Antibody Fv variants against UPF0235 protein APZ41_010240

The target is UPF0235 protein APZ41_010240 from Acetobacteraceae: MSGGRTLFPLAWRVVPEGLELRVRAQPKARRPGITGVVEGADGPRLRVAVSPAPEDGRATRAVVEALAEALRVPPSAITLLAGAASREKTFRIQGEAEGLAAVLEQWA

The starting Fv, numbered sequentially along each chain, is: VH: EVQLVQSGAEVKKPGESLKISCKGSGYTFRYSPIGWVRQMPGKGLEWMGMIVPLRSKAYYSEKFKVQVTISADKSISTAYLQWSSLKASDTAMYYCARLAYGNWVGLAYWGQGTLVTVSS VL: DIVMTQTPLSLSVTPGQPASISCRSSQSVLYIDGKNLLHWYLQKPGQSPQLLIYEASNRASGVPDRFSGSGSGTDFTLKISRVEAEDVGVYYCMQQFDVLYTFGQGTKVEIK

Modelled complex:
Amino acid sequence: MSGGRTLFPLAWRVVPEGLELRVRAQPKARRPGITGVVEGADGPRLRVAVSPAPEDGRATRAVVEALAEALRVPPSAITLLAGAASREKTFRIQGEAEGLAAVLEQWA
Amino acid sequence: EVQLVQSGAEVKKPGESLKISCKGSGYTFRYSPIGWVRQMPGKGLEWMGMIVPLRSKAYYSEKFKVQVTISADKSISTAYLQWSSLKASDTAMYYCARLAYGNWVGLAYWGQGTLVTVSS
Amino acid sequence: DIVMTQTPLSLSVTPGQPASISCRSSQSVLYIDGKNLLHWYLQKPGQSPQLLIYEASNRASGVPDRFSGSGSGTDFTLKISRVEAEDVGVYYCMQQFDVLYTFGQGTKVEIK
């Protein structure tokens, strides 16, 4: 048994460019959007519901679009750092970190 | 200015309970995890664990997870470390330290320490 | 837990001479963004610890440039180019790769 390690105590952290955000994609949902925080294999993740099936490219794009809408940033400000082939994804979000954190706190 | 101010020194007997505090100011308390570090007399630093105040979630080092409780009260920007039954081996200096939120990773801010002495 | 091993555990240095402290982790602390989540602290006598170096090689605010950090993955080094009397104390490395942080044993630096 390889227990998960919690990398960070929140689903997100401030970085110089904005935020690093850890996500759990929930595919095949009726409505796209942020639905809360869940405990993933390596700690808390923001659950993001998306409509596409769990194929990496389509789910990733849908997650980016849902995050961009919720955070009011352009999709180009959101960069996938890890998890292209996984429902557990990590993004960098360019922007003003305190403002982004204030939005995300509502699901914390 | 960011400050972590800890409660004063304690002299206790084995078997007694104790709750020590760490009050944070000068930053947004609920976003910054705050941890506890033990230093036994003449020894090195030991990470005990931390709490994420926003989530009320504590993470414990395996060595300490059944020995102490870490908690926080966001309304007064205060974290706590508590024992239900102290042992003589709990005699140590206890520091709180704030995990970096913003541009830093690491323990950039430390409290002044709380000396706990447990003796019969 | 990730074990952090410091060498030496004690170091006696002539003033003005360099000092070097090694820290080795039992597994890599290199994060997915390319940063090593390894930090160095100094605890001067009678004081709380203070952050010196974060993410292996970045000096914290107010830390003199005679302190430098290097290394990646599992092997890290703190160097003091010219030791001064105010540098006396115990130096600790710490990994912050996950929430189960760990310190090295400490390296006591003294002036001879």

All structures and changes in binding described here are computed predictions, and none has been measured.

Trial 1, heavy-chain N103D, leaves predicted binding essentially unchanged. The CDR-H3 asparagine only grazes target P16, and the aspartate only grazes target V14, so neither seems to contribute much. The starting design remains the running best.

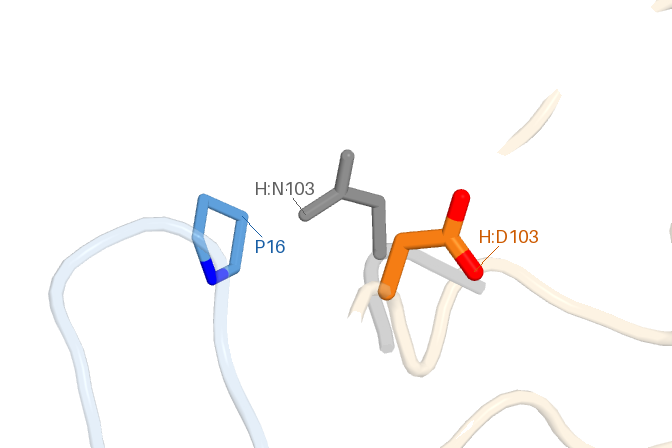
Heavy-chain N103D beside target P16, with the old side chain gray, the new one orange and the target blue. Dashes in these pictures mark polar contacts in a single prediction; the description keeps to bonds found in a majority of the models.

Trial 2, light-chain D98T, is predicted to be harmless. The aspartate lies against target R5 and L7 and forms a salt bridge with R5, whereas threonine just brushes L7. The bridge appears dispensable, though new heavy-chain contacts with target P9 and E39 may compensate. The edit is not kept.

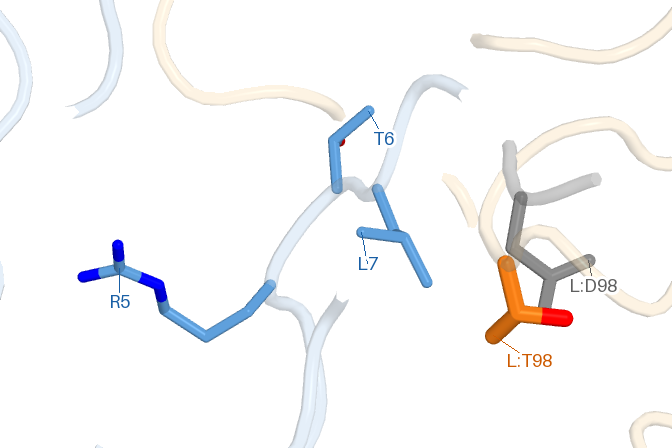
Light-chain D98T with target R5, T6 and L7.

Trial 3 pairs heavy-chain V52Y with light-chain V99Y, and predicted binding is greatly reduced. Both valines sit against target P9 and its neighbours, and the variant cannot be placed on the target with confidence. A tyrosine may be too bulky at one or both sites, but neither edit can be singled out. Both are dropped.

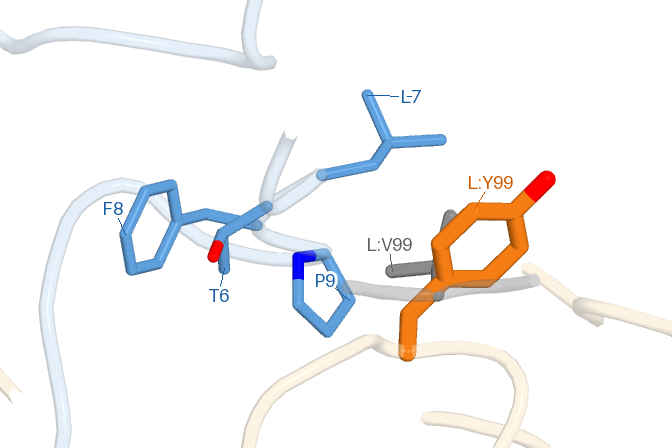
Light-chain V99Y with target T6, L7, F8 and P9.

Trial 4 combines light-chain D98I and V99Q, with little change in predicted binding. Isoleucine meets target G4 in place of the R5 salt bridge, and glutamine loses the valine's hold on target T6, F8 and P9. Heavy-chain W104 settles against target F8 and R13, perhaps offsetting those losses. Neither edit is kept.

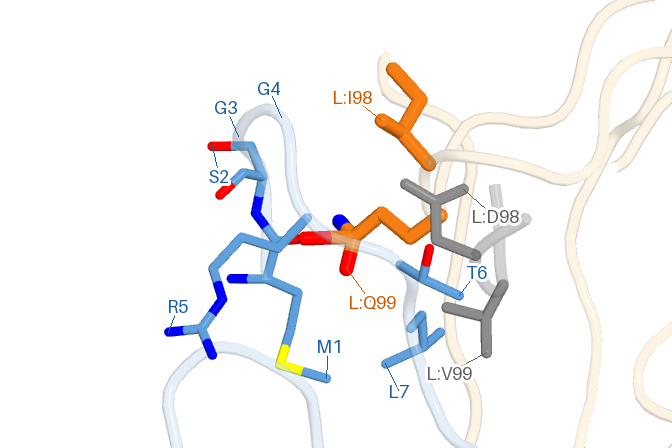
Light-chain D98I and V99Q with target M1 through L7.

Trial 5, heavy-chain Y31N with G102I, is expected to give a stronger binder. Asparagine retains the hydrogen bond to target E105 without the tyrosine's bulk, while isoleucine rests on target V15 and P16, where glycine offered no side chain. Added hydrophobic contact is a plausible reason, but the edits come together and the pose also shifts. This variant becomes the running best.

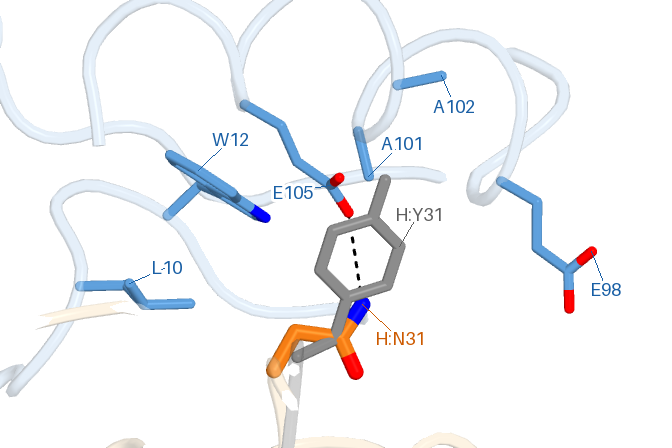
Heavy-chain Y31N with target L10, W12, E98, A101, A102 and E105.

In trial 6, heavy-chain Y101K, predicted binding is about the same. Lysine preserves the tyrosine's contact with target V14 and adds a salt bridge to target E98. The pairing may only just repay the cost of taking charges out of water. Tyrosine stays.

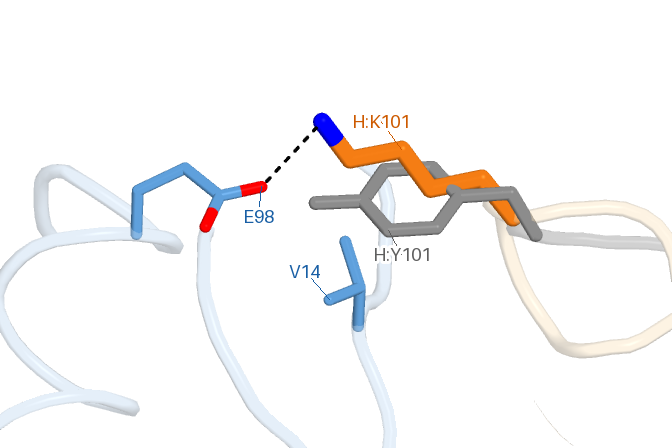
Heavy-chain Y101K with target V14 and E98.

Trial 7, heavy-chain K57H, is predicted to be helpful. Both side chains lie against target E39 from CDR-H2, so the contacts do not explain the gain. Histidine joins the running best.

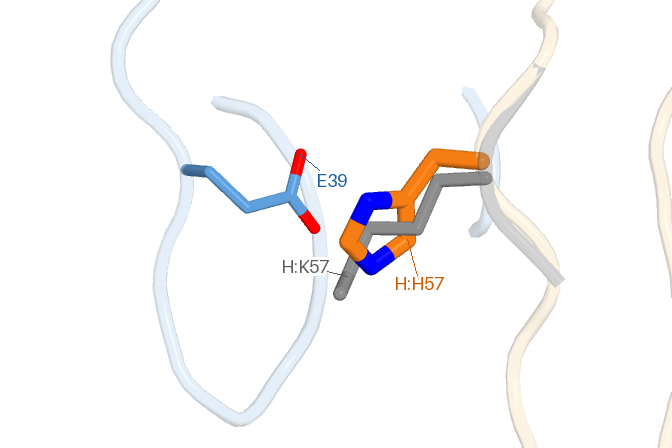
Heavy-chain K57H with target E39.

Trial 8 makes light-chain Y31R and I32N, and predicted binding is improved. CDR-L1 gives up the tyrosine's contacts with target T6, F8 and E20 and the isoleucine's with target L81, A82 and T90, and both new residues meet target G3. Light-chain D33 loses its salt bridge to target R13 but also escapes the like charge of target E20, while heavy-chain R30 and L54 gain contact with target E105 and W12, respectively. The benefit may come from this overall reseating, since the new arginine itself sits near the positive target R13. Both edits are carried forward.

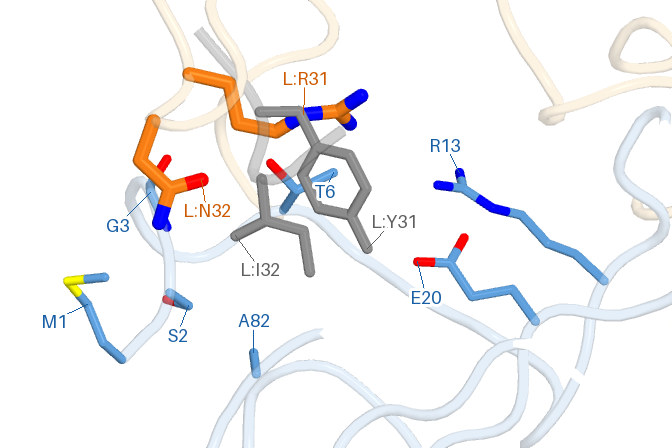
Light-chain Y31R and I32N with target M1, S2, G3, T6, R13, E20 and A82.

Trial 9, heavy-chain R55L with light-chain V99Q, is expected to give a much weaker binder. Leucine still touches target L10 and P44 but lacks the arginine's salt bridge to target E39 and hydrogen bond to the P9 backbone. Heavy-chain H57 and Y59 also lose their packing against E39. Glutamine trades a backbone hydrogen bond with target R5 for a bond to the target A41 backbone. Because V99Q is tolerated in trial 4, losing arginine is the likelier cause, though the backgrounds differ. Both edits are dropped.

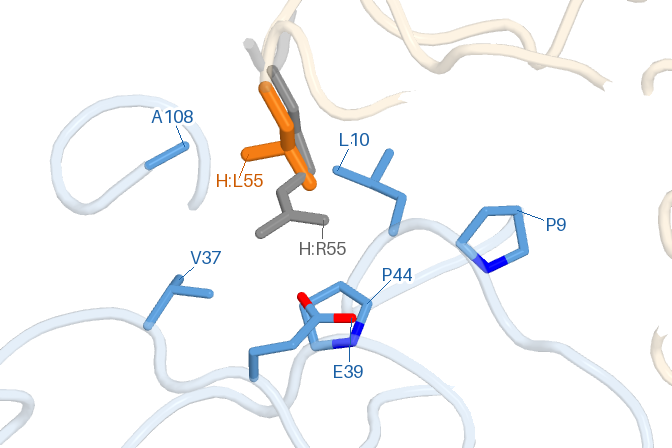
Heavy-chain R55L with target P9, L10, V37, E39, P44 and A108.

Trial 10 joins heavy-chain H57K to light-chain N32E, and the pair is predicted to be harmless. Lysine lies against target E39 as histidine does, while glutamate leaves target G3 without finding a stable partner. The histidine advantage of trial 7 is not evident in this combination. The running best stands.

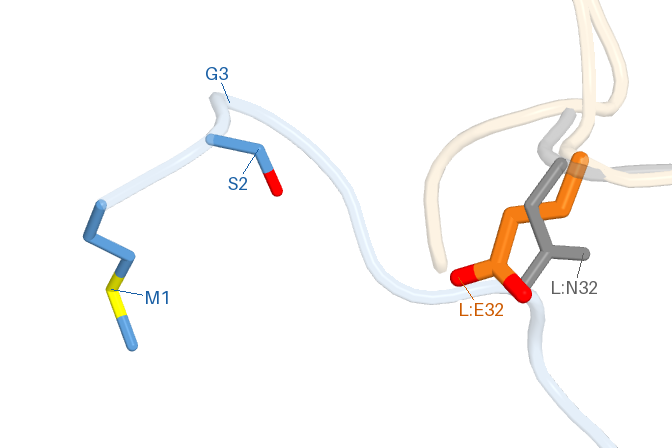
Light-chain N32E with target M1, S2 and G3.

With heavy-chain T28H and light-chain Y101V in trial 11, predicted binding hardly moves. Histidine turns a glancing contact with target E98 into a hydrogen bond, and valine gives up the tyrosine's faint touch on target L7. Both positions may be peripheral, or their effects may cancel. Neither edit is kept.

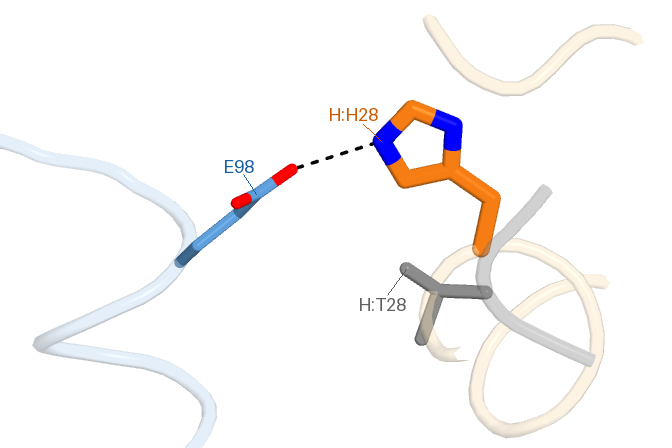
Heavy-chain T28H with target E98.

Trial 12, heavy-chain N31E, is predicted to be harmless. In the running best, asparagine now only skims target L10, A101 and E105. Glutamate puts a negative charge near E105 at no clear cost, which suggests a loosely engaged position. Asparagine stays.

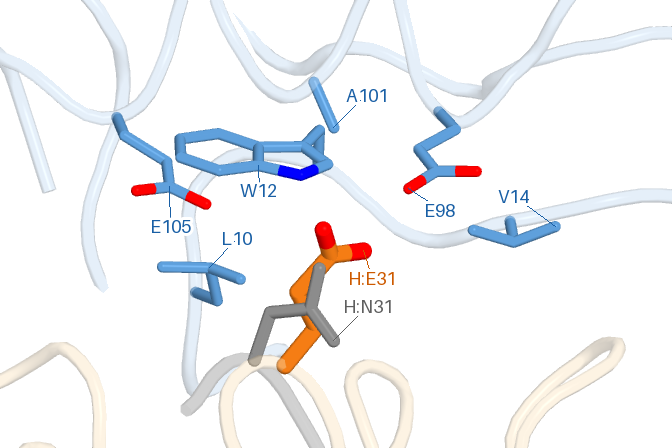
Heavy-chain N31E with target L10, W12, V14, E98, A101 and E105.

Trial 13, heavy-chain N103Q, leaves predicted binding about unchanged. Both residues use their backbone to hydrogen-bond with target R13 and V14, and glutamine also reaches target V15 and P16. The main chain seems to matter more than the side chain here, and the edit is not taken up.

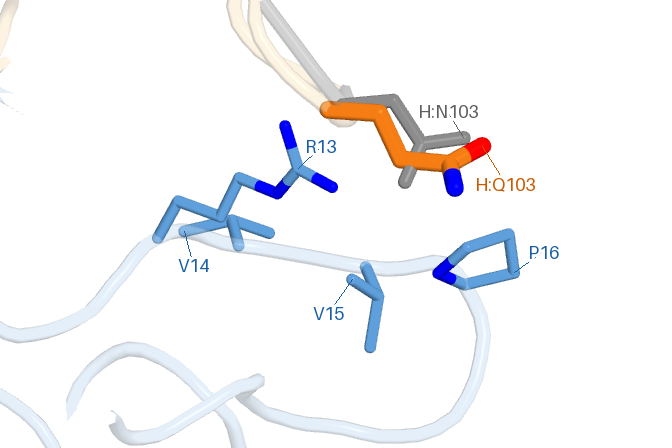
Heavy-chain N103Q with target R13, V14, V15 and P16.

Trial 14, heavy-chain Y101D, is expected to bind about as well as the running best. Aspartate loses the tyrosine's contact with target V14 and hydrogen bond to target E98, and neighbouring heavy-chain I102 comes away from target V15 and P16. The contacts do not explain why this costs so little. Tyrosine is retained.

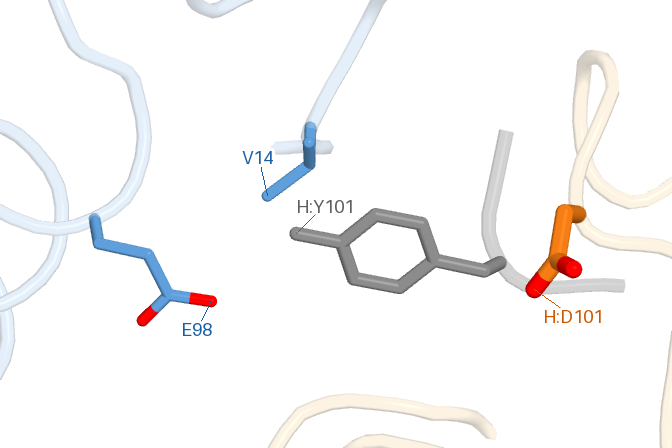
Heavy-chain Y101D with target V14 and E98.

Trial 15 combines heavy-chain H57K with light-chain N32I, and predicted binding is essentially unchanged. Lysine again meets target E39, while isoleucine loses target G3 and makes no lasting contact. Together with trial 10, this suggests that light-chain position 32 accepts quite different side chains. Neither edit is kept.

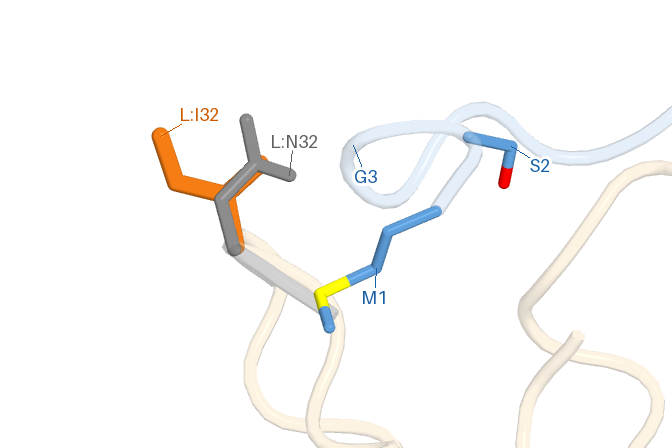
Light-chain N32I with target M1, S2 and G3.

Trial 16, heavy-chain W104I, is predicted to be very harmful. Tryptophan spreads across target F8, P9, L10, W12 and R13, whereas isoleucine holds none of them. The hydrogen bond from heavy-chain R55 to target P9 also disappears. Hydrophobicity alone seems insufficient, and the site probably needs the reach and flat face of the indole ring. Tryptophan stays.

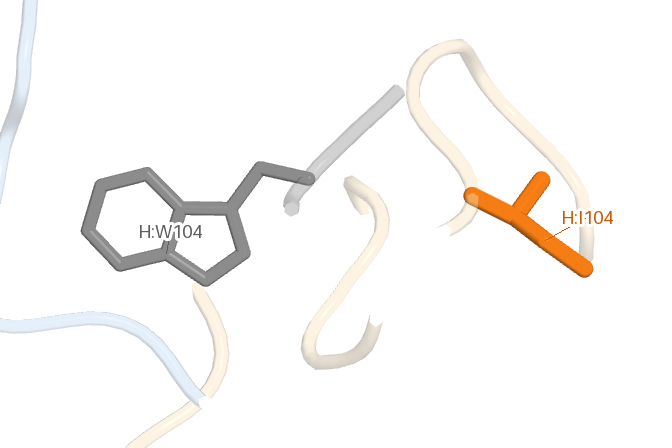
Heavy-chain W104I, with the old binder laid onto the new pose and no target residue near enough to draw.

Trial 17 makes light-chain R31Y and N32L, and predicted binding is reduced. Tyrosine returns to target T6, F8 and E20, and leucine meets target L81. Light-chain D33 is again near target R13 and E20, and the heavy-chain contacts gained in trial 8 are lost. Given the tolerance at position 32, position 31 is the likelier driver, although it is never changed alone. Both edits are dropped.

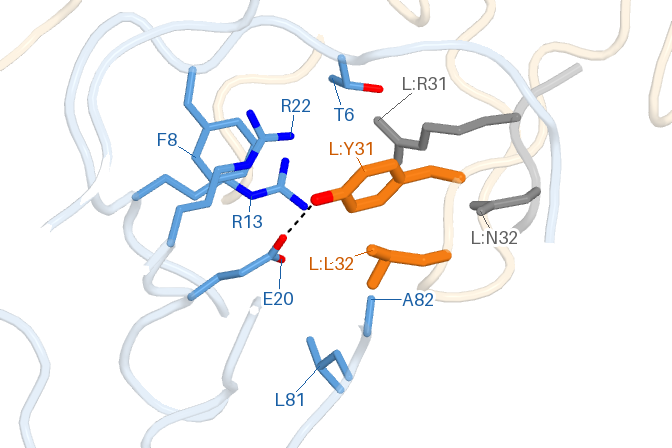
Light-chain R31Y and N32L with target T6, F8, R13, E20, R22, L81 and A82.

Trial 18, heavy-chain I102D, is expected to give a weaker binder. Aspartate gains a backbone hydrogen bond to target R13 but leaves target V15 and P16. Heavy-chain N103 loses its backbone bonds to the target, and heavy-chain W104 loses target W12. A charged group probably suits this nonpolar patch poorly and unsettles the adjoining loop. Isoleucine stays.

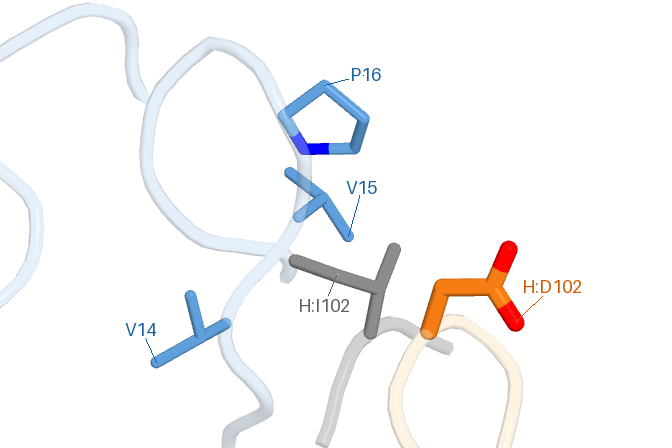
Heavy-chain I102D with target V14, V15 and P16.

The overall best is the trial 8 design, carrying heavy-chain Y31N, K57H and G102I with light-chain Y31R and I32N. Its interface is modelled with confidence, and it is expected to be a much stronger binder than the start.

Its sequence is: VH: EVQLVQSGAEVKKPGESLKISCKGSGYTFRNSPIGWVRQMPGKGLEWMGMIVPLRSHAYYSEKFKVQVTISADKSISTAYLQWSSLKASDTAMYYCARLAYINWVGLAYWGQGTLVTVSS VL: DIVMTQTPLSLSVTPGQPASISCRSSQSVLRNDGKNLLHWYLQKPGQSPQLLIYEASNRASGVPDRFSGSGSGTDFTLKISRVEAEDVGVYYCMQQFDVLYTFGQGTKVEIK

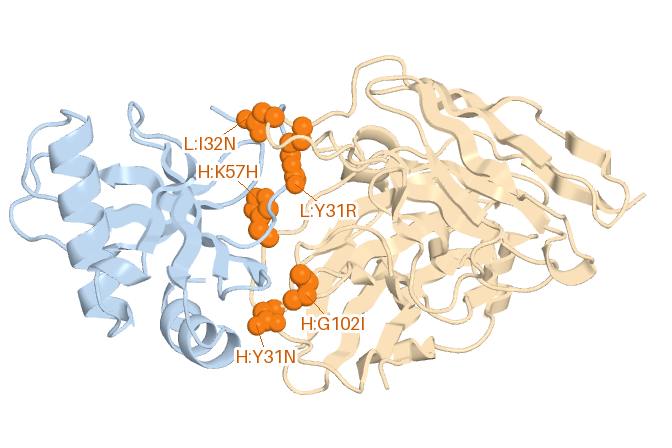
The final complex, with the target pale blue, the binder pale orange and side chains that differ from the start as orange spheres.

The predictions favor an interface led by the heavy chain and centred on target L7 through P16. The clearest preference is for tryptophan at heavy-chain 104, covering target F8, P9, L10, W12 and R13. Beside it, they favor a nonpolar side chain such as isoleucine at heavy-chain 102, facing target V15 and P16. On the evidence of paired edits, they also favor arginine at heavy-chain 55, linking target E39 and the P9 backbone, and arginine over tyrosine at light-chain 31. Histidine at heavy-chain 57 is favored as a single edit, though its advantage is not seen in combinations.

Heavy-chain 31, 101 and 103 and light-chain 32 and 98 appear permissive, and extra polar bonds to target E98 bring no clear predicted gain. The predictions argue against shrinking heavy-chain W104, placing an acid at heavy-chain 102, removing the polar head of heavy-chain R55, and putting tyrosines at both heavy-chain 52 and light-chain 99.